# Fitting a nanobody to a MaoC-like domain

How does a binder grip a surface where oily side chains and prolines lie among polar and charged groups? Burying nonpolar surface is favorable, but the shapes must match, and any polar group cut off from water needs a new partner. This site, formed mostly by loops and helices of a bacterial MaoC-like domain-containing protein, poses that problem to a 124-residue nanobody.

Target sequence: MPIVPAEKLKDYVGQELGVSDWFVVDQDRINQFADVTEDHQFIHVDEEAAKPLFGSTIAHGFLSLSLLPHLSSQSGGLVPENVKAGINYGLDKVRFINPVPSGSKVRVRSTLKEVTEKNPGQWLLKSEAIMEIEGIDKPAYVAETLSLFIT

Starting nanobody: QVQLVESGGGLVQPGGSLRLSCAASGFTFDLSAMNWVRQPPGKGLEWVSAISMYRGKPYYADSVEGRFTIIRDNDKKMVYLQMTSLKTEDTAVYYCARVSFYPDSYSVSEILPEGQGTQVTVSS

Predicted starting complex, target first:
């Protein structure tokens, strides 16, 4: 993971910043997410009802998205030198595409798209994050993430 | 427009075999589970078989398990039902039907026949 002078952040626009390790999304994790979010739709928790549709249950779309901070930390991100605070500044966009079958391995591929100095010492980084599913051509989602670094 | 076109039905003797075909268009085939349902004379629809999304795992009603095989061909957007050891009780109009996943709403469609079906008659 590069730590670079803030004025050099723009040099990385258009570059792939990293790819996380593969991560298993198992049924126990899906069940726990169902409990904490109160989302017990049959597609997530009822194996017998979900099998004829998906071959398994599927993870919640938001469970997959919620893994992003963890997986992004594995792939490394671009961070300015002398950072005082890193703030999750939200997302500009997320598109869910393919369901994630229970037991699948997923990983996140990140590419830097834009760097903006919003105010002196406030650096907004926009990245594209694509969650890949092992063995499936289509991604689970494509997201445009925003990180704000205060230097 | 969604279209499902069934074919391959006919008259066969008990113990015989048939292969039904279903040509699909107008929807995202890969994000759809495909089903066969049938309507015996004077009766309502009954579920026969399903094959899940993508490369697909097959599932069967108890009455046909071991005798029928469902297959999907994603490149050709086709679903087949290979029927063997046919019985008079298998006489029905056979329909294919889809259940589609919608990523935008994270939900699935209802299952209903959308084509004209194909008649299978098993008789001595």
């Amino acid at each position: 993971m590069p730590i670079v002078p803030a004025e050099k952040l723009k040099d990385y626009v258009g570059q792939e910043l990293g790819v996380s390790d593969w991560f298993v999304v198992d049924q126990d994790r899906i069940n726990q997410f169902a409990d904490v979010t109160e989302d017990h739709q049959f597609i997530h928790v009822d194996e017998e009802a979900a099998k004829p549709l998906f071959g398994s249950t599927i993870a919640h779309g938001f469970l997959s998205l919620s893994l992003l901070p963890h997986l992004s930390s594995q792939s490394g991100g671009l961070v300015p030198e002398n950072v005082k605070a890193g703030i999750n500044y939200g997302l500009d966009k997320v598109r869910f595409i393919n369901p994630v079958p229970s037991g699948s391995k997923v990983r996140v591929r990140s590419t830097l798209k834009e760097v903006t100095e919003k105010n002196p010492g406030q650096w907004l980084l926009k990245s594209e994050a694509i969650m890949e599913i092992e063995g499936i051509d289509k991604p689970a989602y494509v997201a445009e993430t925003l990180s704000l670094f205060i230097t | 427009q969604v279209q499902l076109v069934e074919s391959g039905g006919g008259l066969v003797q008990p113990g015989g075999s048939l292969r039904l075909s279903c040509a699909a268009s107008g929807f995202t085939f890969d994000l759809s589970a495909m089903n066969w349902v049938r309507q015996p004379p004077g009766k309502g629809l009954e579920w026969v078989s399903a094959i899940s999304m993508y490369r697909g795992k097959p599932y069967y009603a108890d009455s046909v398990e071991g005798r029928f095989t469902i297959i999907r061909d994603n490149d050709k957007k086709m679903v087949y039902l290979q029927m063997t050891s046919l019985k008079t009780e298998d006489t029905a109009v056979y329909y294919c039907a889809r259940v589609s996943f919608y990523p935008d709403s994270y939900s699935v469609s209802e299952i209903l026949p959308e084509g004209q079906g194909t008649q299978v008659t098993v008789s001595s």

All structures and changes in binding here come from computation, not measurement. Residues are numbered sequentially along each chain, without an antibody numbering scheme. Every replacement is in the binder, and each step is built on and compared with the running best, initially the starting nanobody.

## 1. A33M

What happens when the binder's small A33, which rests against target L53, becomes methionine?

The variant comes out far behind in the prediction and is set aside. It has no reliable placement on the target. A likely reason is that the space beside target L53 holds a methyl group but not a long side chain.

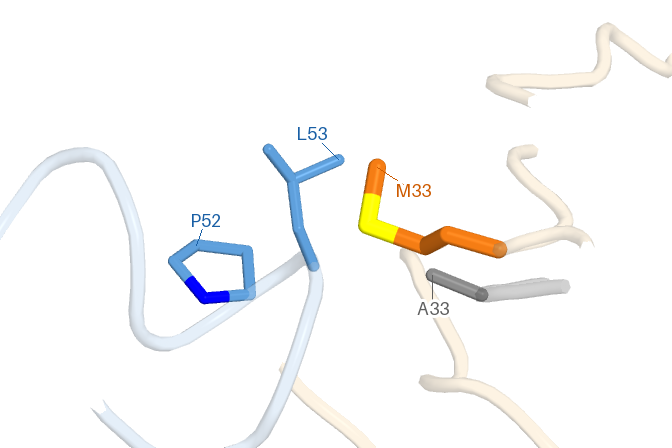
A33M beside target P52 and L53, with the old side chain in gray, the new one in orange and target residues in blue. Here and below, any dashes link polar atoms that lie close in one sampled model; the text goes by what most predictions agree on, which may be fewer bonds.

## 2. Y54I and I111P

Binder Y54 lies against target N98 and hydrogen bonds to it, while binder I111 makes no lasting target contact. How do isoleucine at 54 and proline at 111 fare together?

The pair is predicted to bind better and becomes the running best. I54 gives up N98 for target F54, P99, P101 and I136, and binder M53 gains packing against target L53. P111 stays off the interface. Trading a hydrogen bond for a nonpolar cluster plausibly helps, but neither replacement can be credited alone.

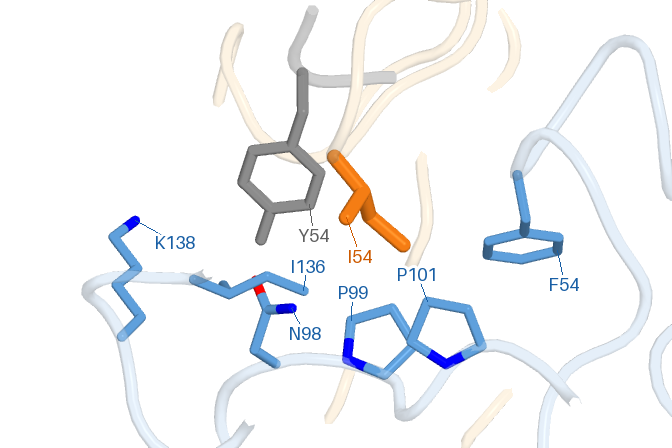
Y54I among target F54, N98, P99, P101, I136 and K138.

## 3. V108Y

Binder V108 sits among target F42, L53 and F54. What does a tyrosine do in this aromatic company?

It is predicted to be strongly deleterious, so valine stays. Y108 touches target F42 and I43 but no longer L53 or F54, suggesting that the long ring cannot settle where the compact valine does.

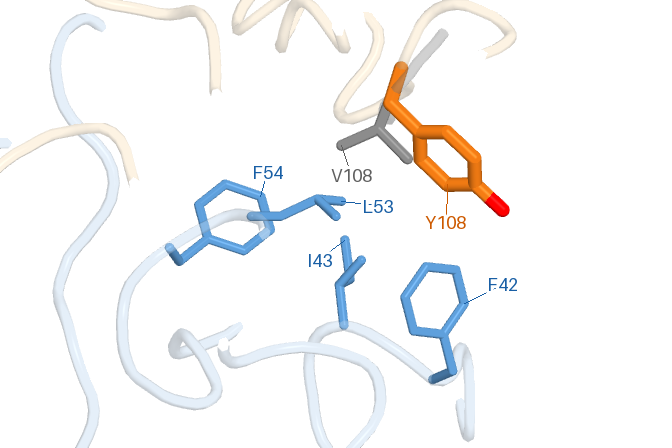
V108Y with target F42, I43, L53 and F54.

## 4. V99I

Does it matter if binder V99, which touches target L53, grows by one carbon to isoleucine?

The replacement is predicted to be about neutral and is not kept. I99 meets the same leucine and nothing else, so the extra carbon appears to be tolerated without finding a new partner.

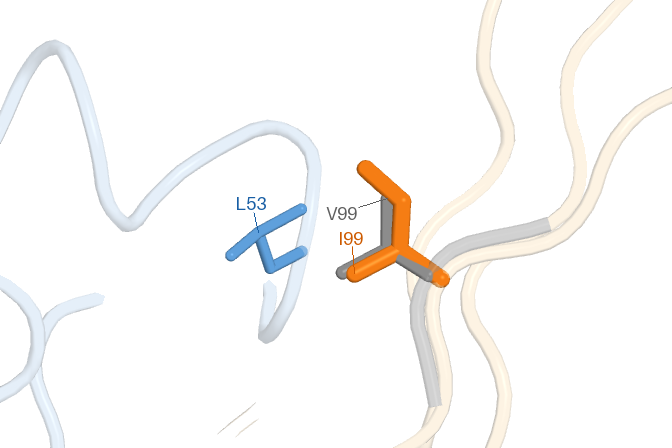
V99I next to target L53.

## 5. M53R

Binder M53 presses on target L53 and F54, and its backbone hydrogen bonds to that of L53. What follows when it becomes arginine?

This variant is expected to be a much weaker binder, and methionine is retained. No dependable bound arrangement emerges. Arginine could offer the same backbone bond, so the likelier trouble is its charged, longer side chain beside two nonpolar target residues.

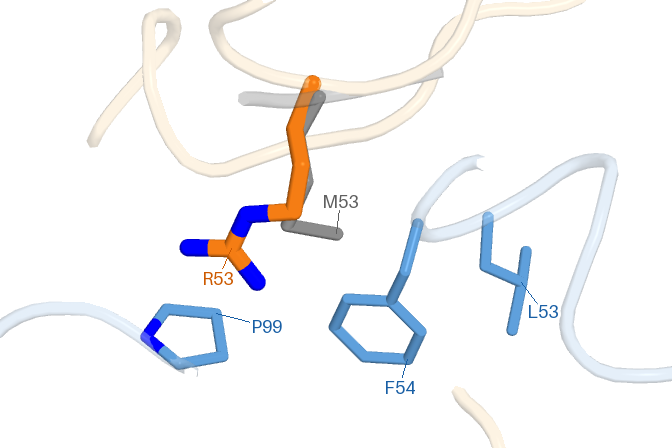
M53R, overlaid on the earlier design's pose, with target L53, F54 and P99.

## 6. I54L and V108Y

Binder I54 contacts target F54, P99, P101 and I136, and binder V108 contacts target F42, L53 and F54. What comes of pairing leucine at 54 with tyrosine at 108?

The combination is predicted to bind far worse, and both replacements are dropped. L54 loses target I136, Y108 holds only target F42, and binder P103 loses a contact with target F96. Tyrosine alone causes a large setback in step 3, so it could account for this one.

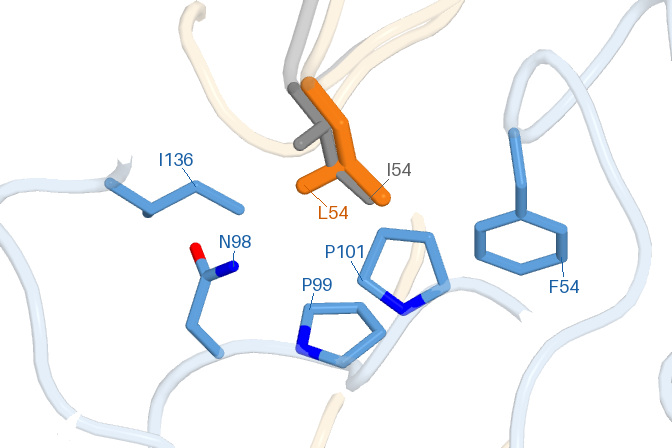
I54L with target F54, N98, P99, P101 and I136.

## 7. L112G

Binder L112 has no consistent contact with the target. What is the effect of removing its side chain by changing it to glycine?

L112G comes out ahead in the prediction and joins the running best. G112 has no consistent contact either, so contacts do not explain the gain. Glycine's backbone freedom might help the preceding loop, which carries binder Y106 and V108, settle into place.

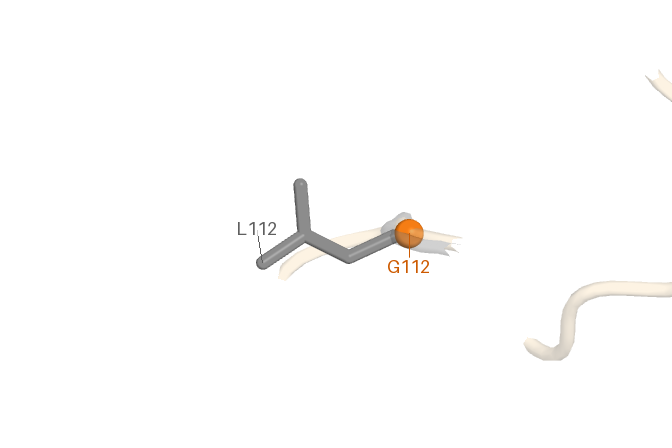
L112G, with no target residue near enough to be drawn.

## 8. I54R

In the running best, binder I54 lies against target P99, P101 and I136. How does arginine do there?

It is predicted to be highly deleterious, and isoleucine remains. The nanobody can no longer be placed with confidence. Two prolines and an isoleucine offer a positive charge little compensation for lost water, which probably explains the result.

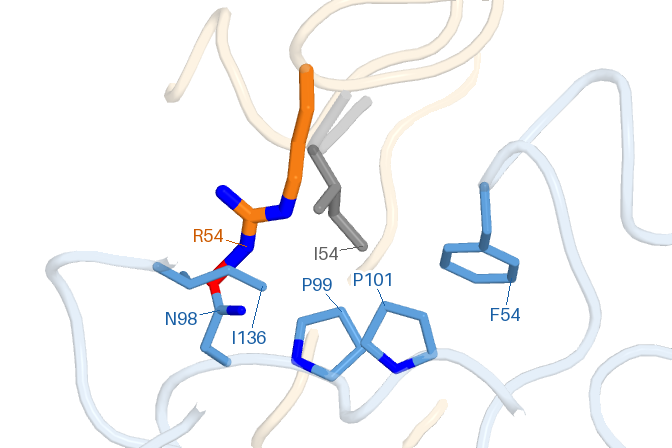
I54R near target F54, N98, P99, P101 and I136.

## 9. V108Y

With glycine now at 112, binder V108 still touches target F42, L53 and F54. How does tyrosine at 108 fare in this setting?

Again the variant falls far behind in the prediction and is discarded. Y108 reaches only target F42. Whatever freedom G112 gives the loop, it seems insufficient to accommodate the ring.

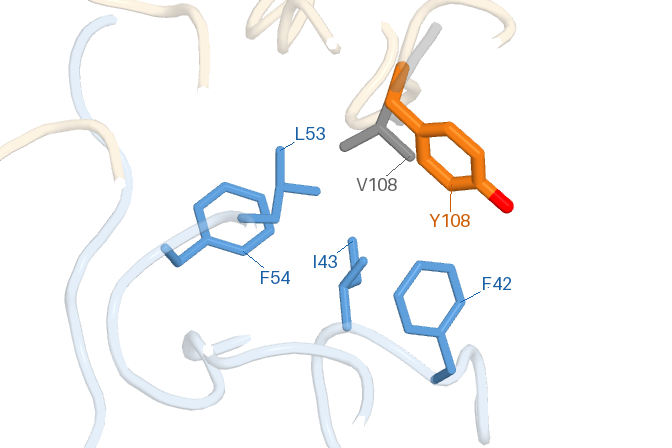
V108Y alongside target F42, I43, L53 and F54.

## 10. L31M

Binder L31 only grazes target I97, N98 and P99. What changes with the more flexible methionine?

Predicted binding stays about level, so leucine is kept. M31 does rest against target P99, but one firmer contact at the margin of the site apparently adds little.

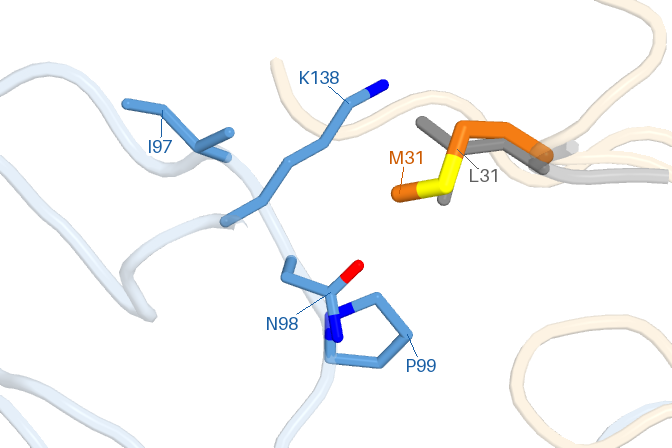
L31M with target I97, N98, P99 and K138.

## 11. F101W and Y106H

Binder F101 lies against target F54, I58 and P99, and binder Y106 against target H44, H60, G61 and F96. What if they become tryptophan and histidine, respectively?

The result is expected to be a far weaker binder, and neither replacement is carried forward. Its position on the target is too uncertain to assign contacts. Tryptophan may crowd its space, or the smaller, more polar histidine may fill its own poorly; this step cannot separate the two.

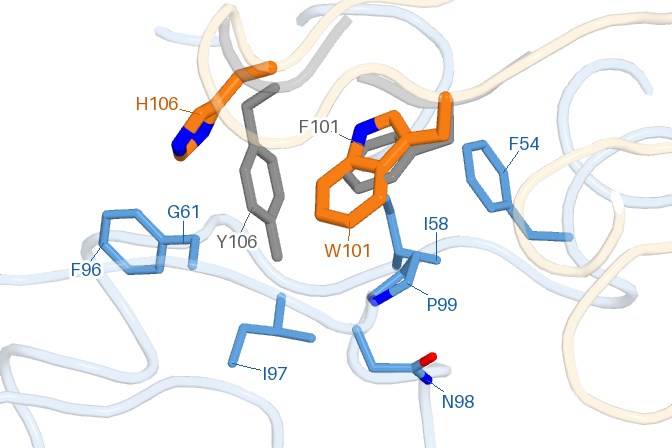
F101W and Y106H with target F54, I58, G61, F96, I97, N98 and P99.

## 12. V108A

What happens if binder V108, in contact with target F42, L53 and F54, shrinks to alanine?

The prediction puts this variant far behind, leaving the running best unchanged. No trustworthy complex is obtained. Valine's two methyl groups probably fill nonpolar space that alanine leaves empty, so a side chain here can apparently be too small as well as too large.

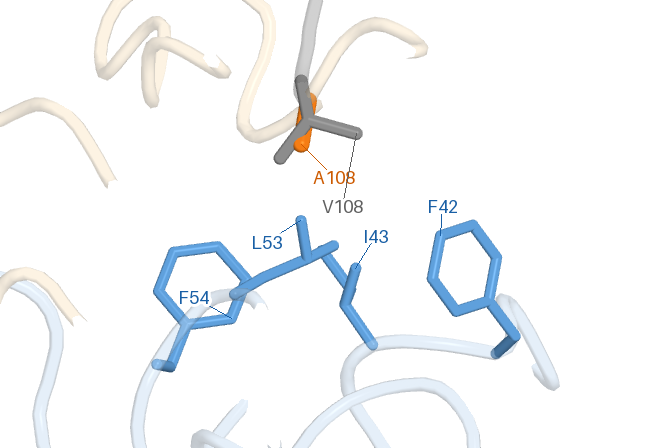
V108A among target F42, I43, L53 and F54.

## 13. I54L and Y59F

Binder I54 touches target P99, P101 and I136, while binder Y59 leans on target K51 and P52. How do leucine at 54 and phenylalanine at 59 compare?

Together they are predicted to be roughly neutral and are not adopted. L54 keeps both target prolines but loses I136, and F59 keeps both of tyrosine's partners. Unless opposite effects cancel, this suggests that position 54 accepts another aliphatic residue and that the ring at 59 matters more than its hydroxyl.

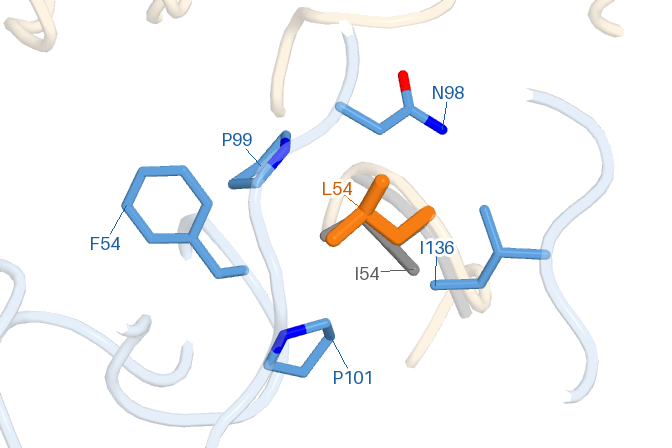
I54L beside target F54, N98, P99, P101 and I136.

## 14. T28D

Binder T28 has no regular partner on the target. What does a negatively charged aspartate do in its place?

T28D is predicted to be beneficial and enters the running best. D28 just brushes target K138. Attraction between opposite charges is a plausible reason, since it acts without tight packing, though so light a contact does not establish a salt bridge.

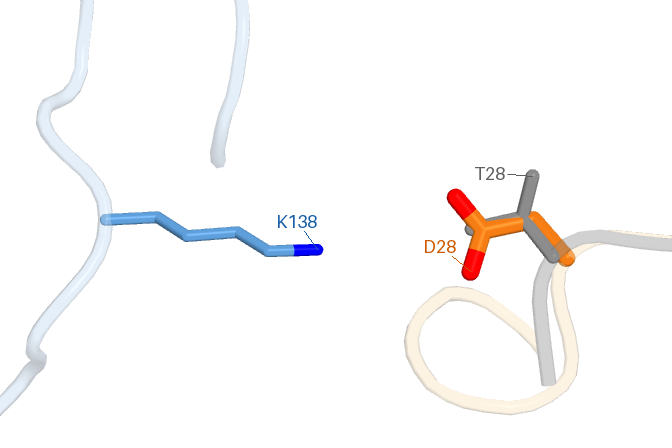
T28D with target K138.

## 15. V108F

Binder V108 now touches target F42, I43, L53 and F54. How does phenylalanine, a ring without tyrosine's hydroxyl, do there?

The variant is predicted to bind much worse and is set aside. F108 keeps all four partners, so its own contacts do not explain the loss. Elsewhere, binder A50 parts from target P52 and binder Y106 from target F96, while binder K57 and Y106 gain hydrogen bonds to the target backbone at G55 and G61, respectively. These shifts suggest that the ring's bulk pushes the interface into a less favorable fit.

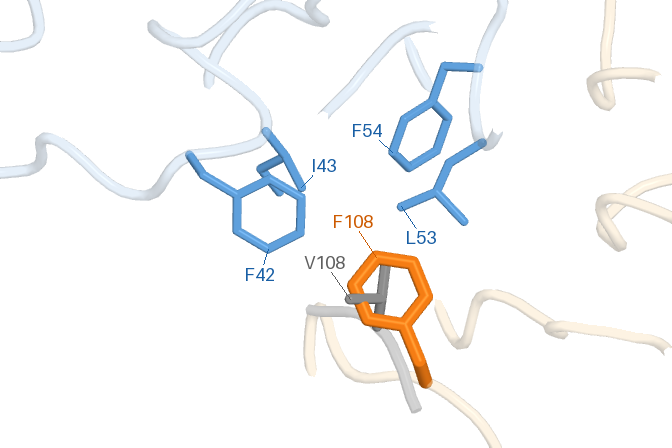
V108F with target F42, I43, L53 and F54.

## 16. I51W and V108S

Binder I51 makes only glancing contact with target P52, whereas binder V108 nestles among target F42, I43, L53 and F54. What results from tryptophan at 51 with serine at 108?

The pair comes out far behind in the prediction and is not kept. No convincing bound position is found. Small, polar serine probably suits the oily cluster poorly, in line with the alanine result, but tryptophan could also disturb the nanobody's own packing.

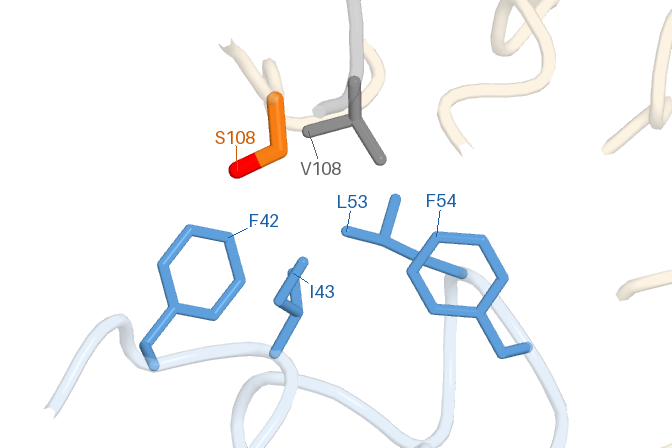
V108S near target F42, I43, L53 and F54.

## 17. V99I

Binder V99 still rests on target L53. How does isoleucine fare now that binder G112 and D28 are present?

Once more it is predicted to be about neutral, and valine stays. I99 touches only target L53, which again suggests room for an extra carbon but little reward for it.

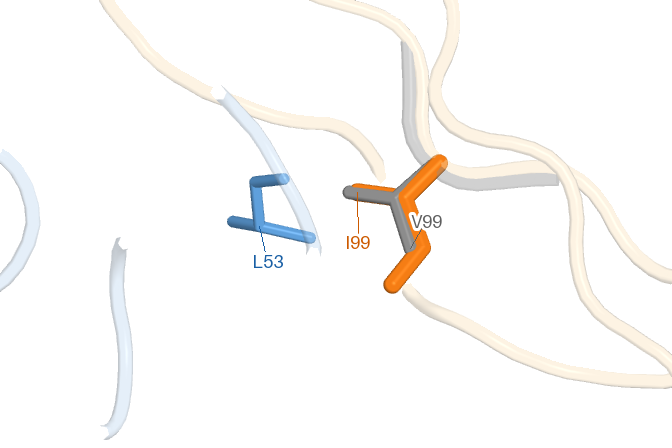
V99I beside target L53.

## The overall best design

The best design is that of step 14, which carries T28D, Y54I, I111P and L112G. It is predicted to bind far better than the start, and its interface is modelled with confidence.

Its sequence: QVQLVESGGGLVQPGGSLRLSCAASGFDFDLSAMNWVRQPPGKGLEWVSAISMIRGKPYYADSVEGRFTIIRDNDKKMVYLQMTSLKTEDTAVYYCARVSFYPDSYSVSEPGPEGQGTQVTVSS

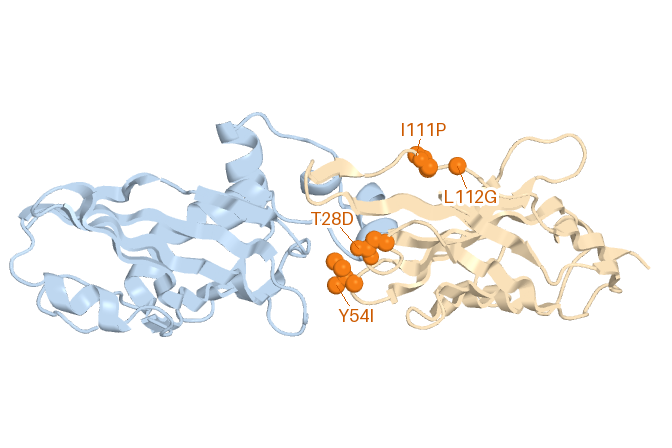
The whole final complex, with the target in pale blue, the binder in pale orange and the side chains that differ from the start as orange spheres.

## What does this target want from a binder?

The predictions favor nonpolar side chains of well-matched size around target L53 and F54, supplied by binder A33, M53, V99, F101 and V108, with M53 adding a backbone hydrogen bond. At 108 they prefer compact, branched valine to every alternative tried. They favor a small residue at 33, while 99 takes valine or isoleucine.

Around this center, the favored design sets an aliphatic residue at 54 against target P99 and P101, and a ring at 59 against target K51 and P52. Binder P103 covers target F96 and I97, and binder Y106 lies by target H44, H60, G61 and F96. Beyond the packed surface, the predictions favor aspartate at 28, near target K138, and glycine at 112.

They weigh against arginine at binder positions 53 and 54, methionine at 33, rings or alanine at 108, and the paired exchange of F101 and Y106 for tryptophan and histidine.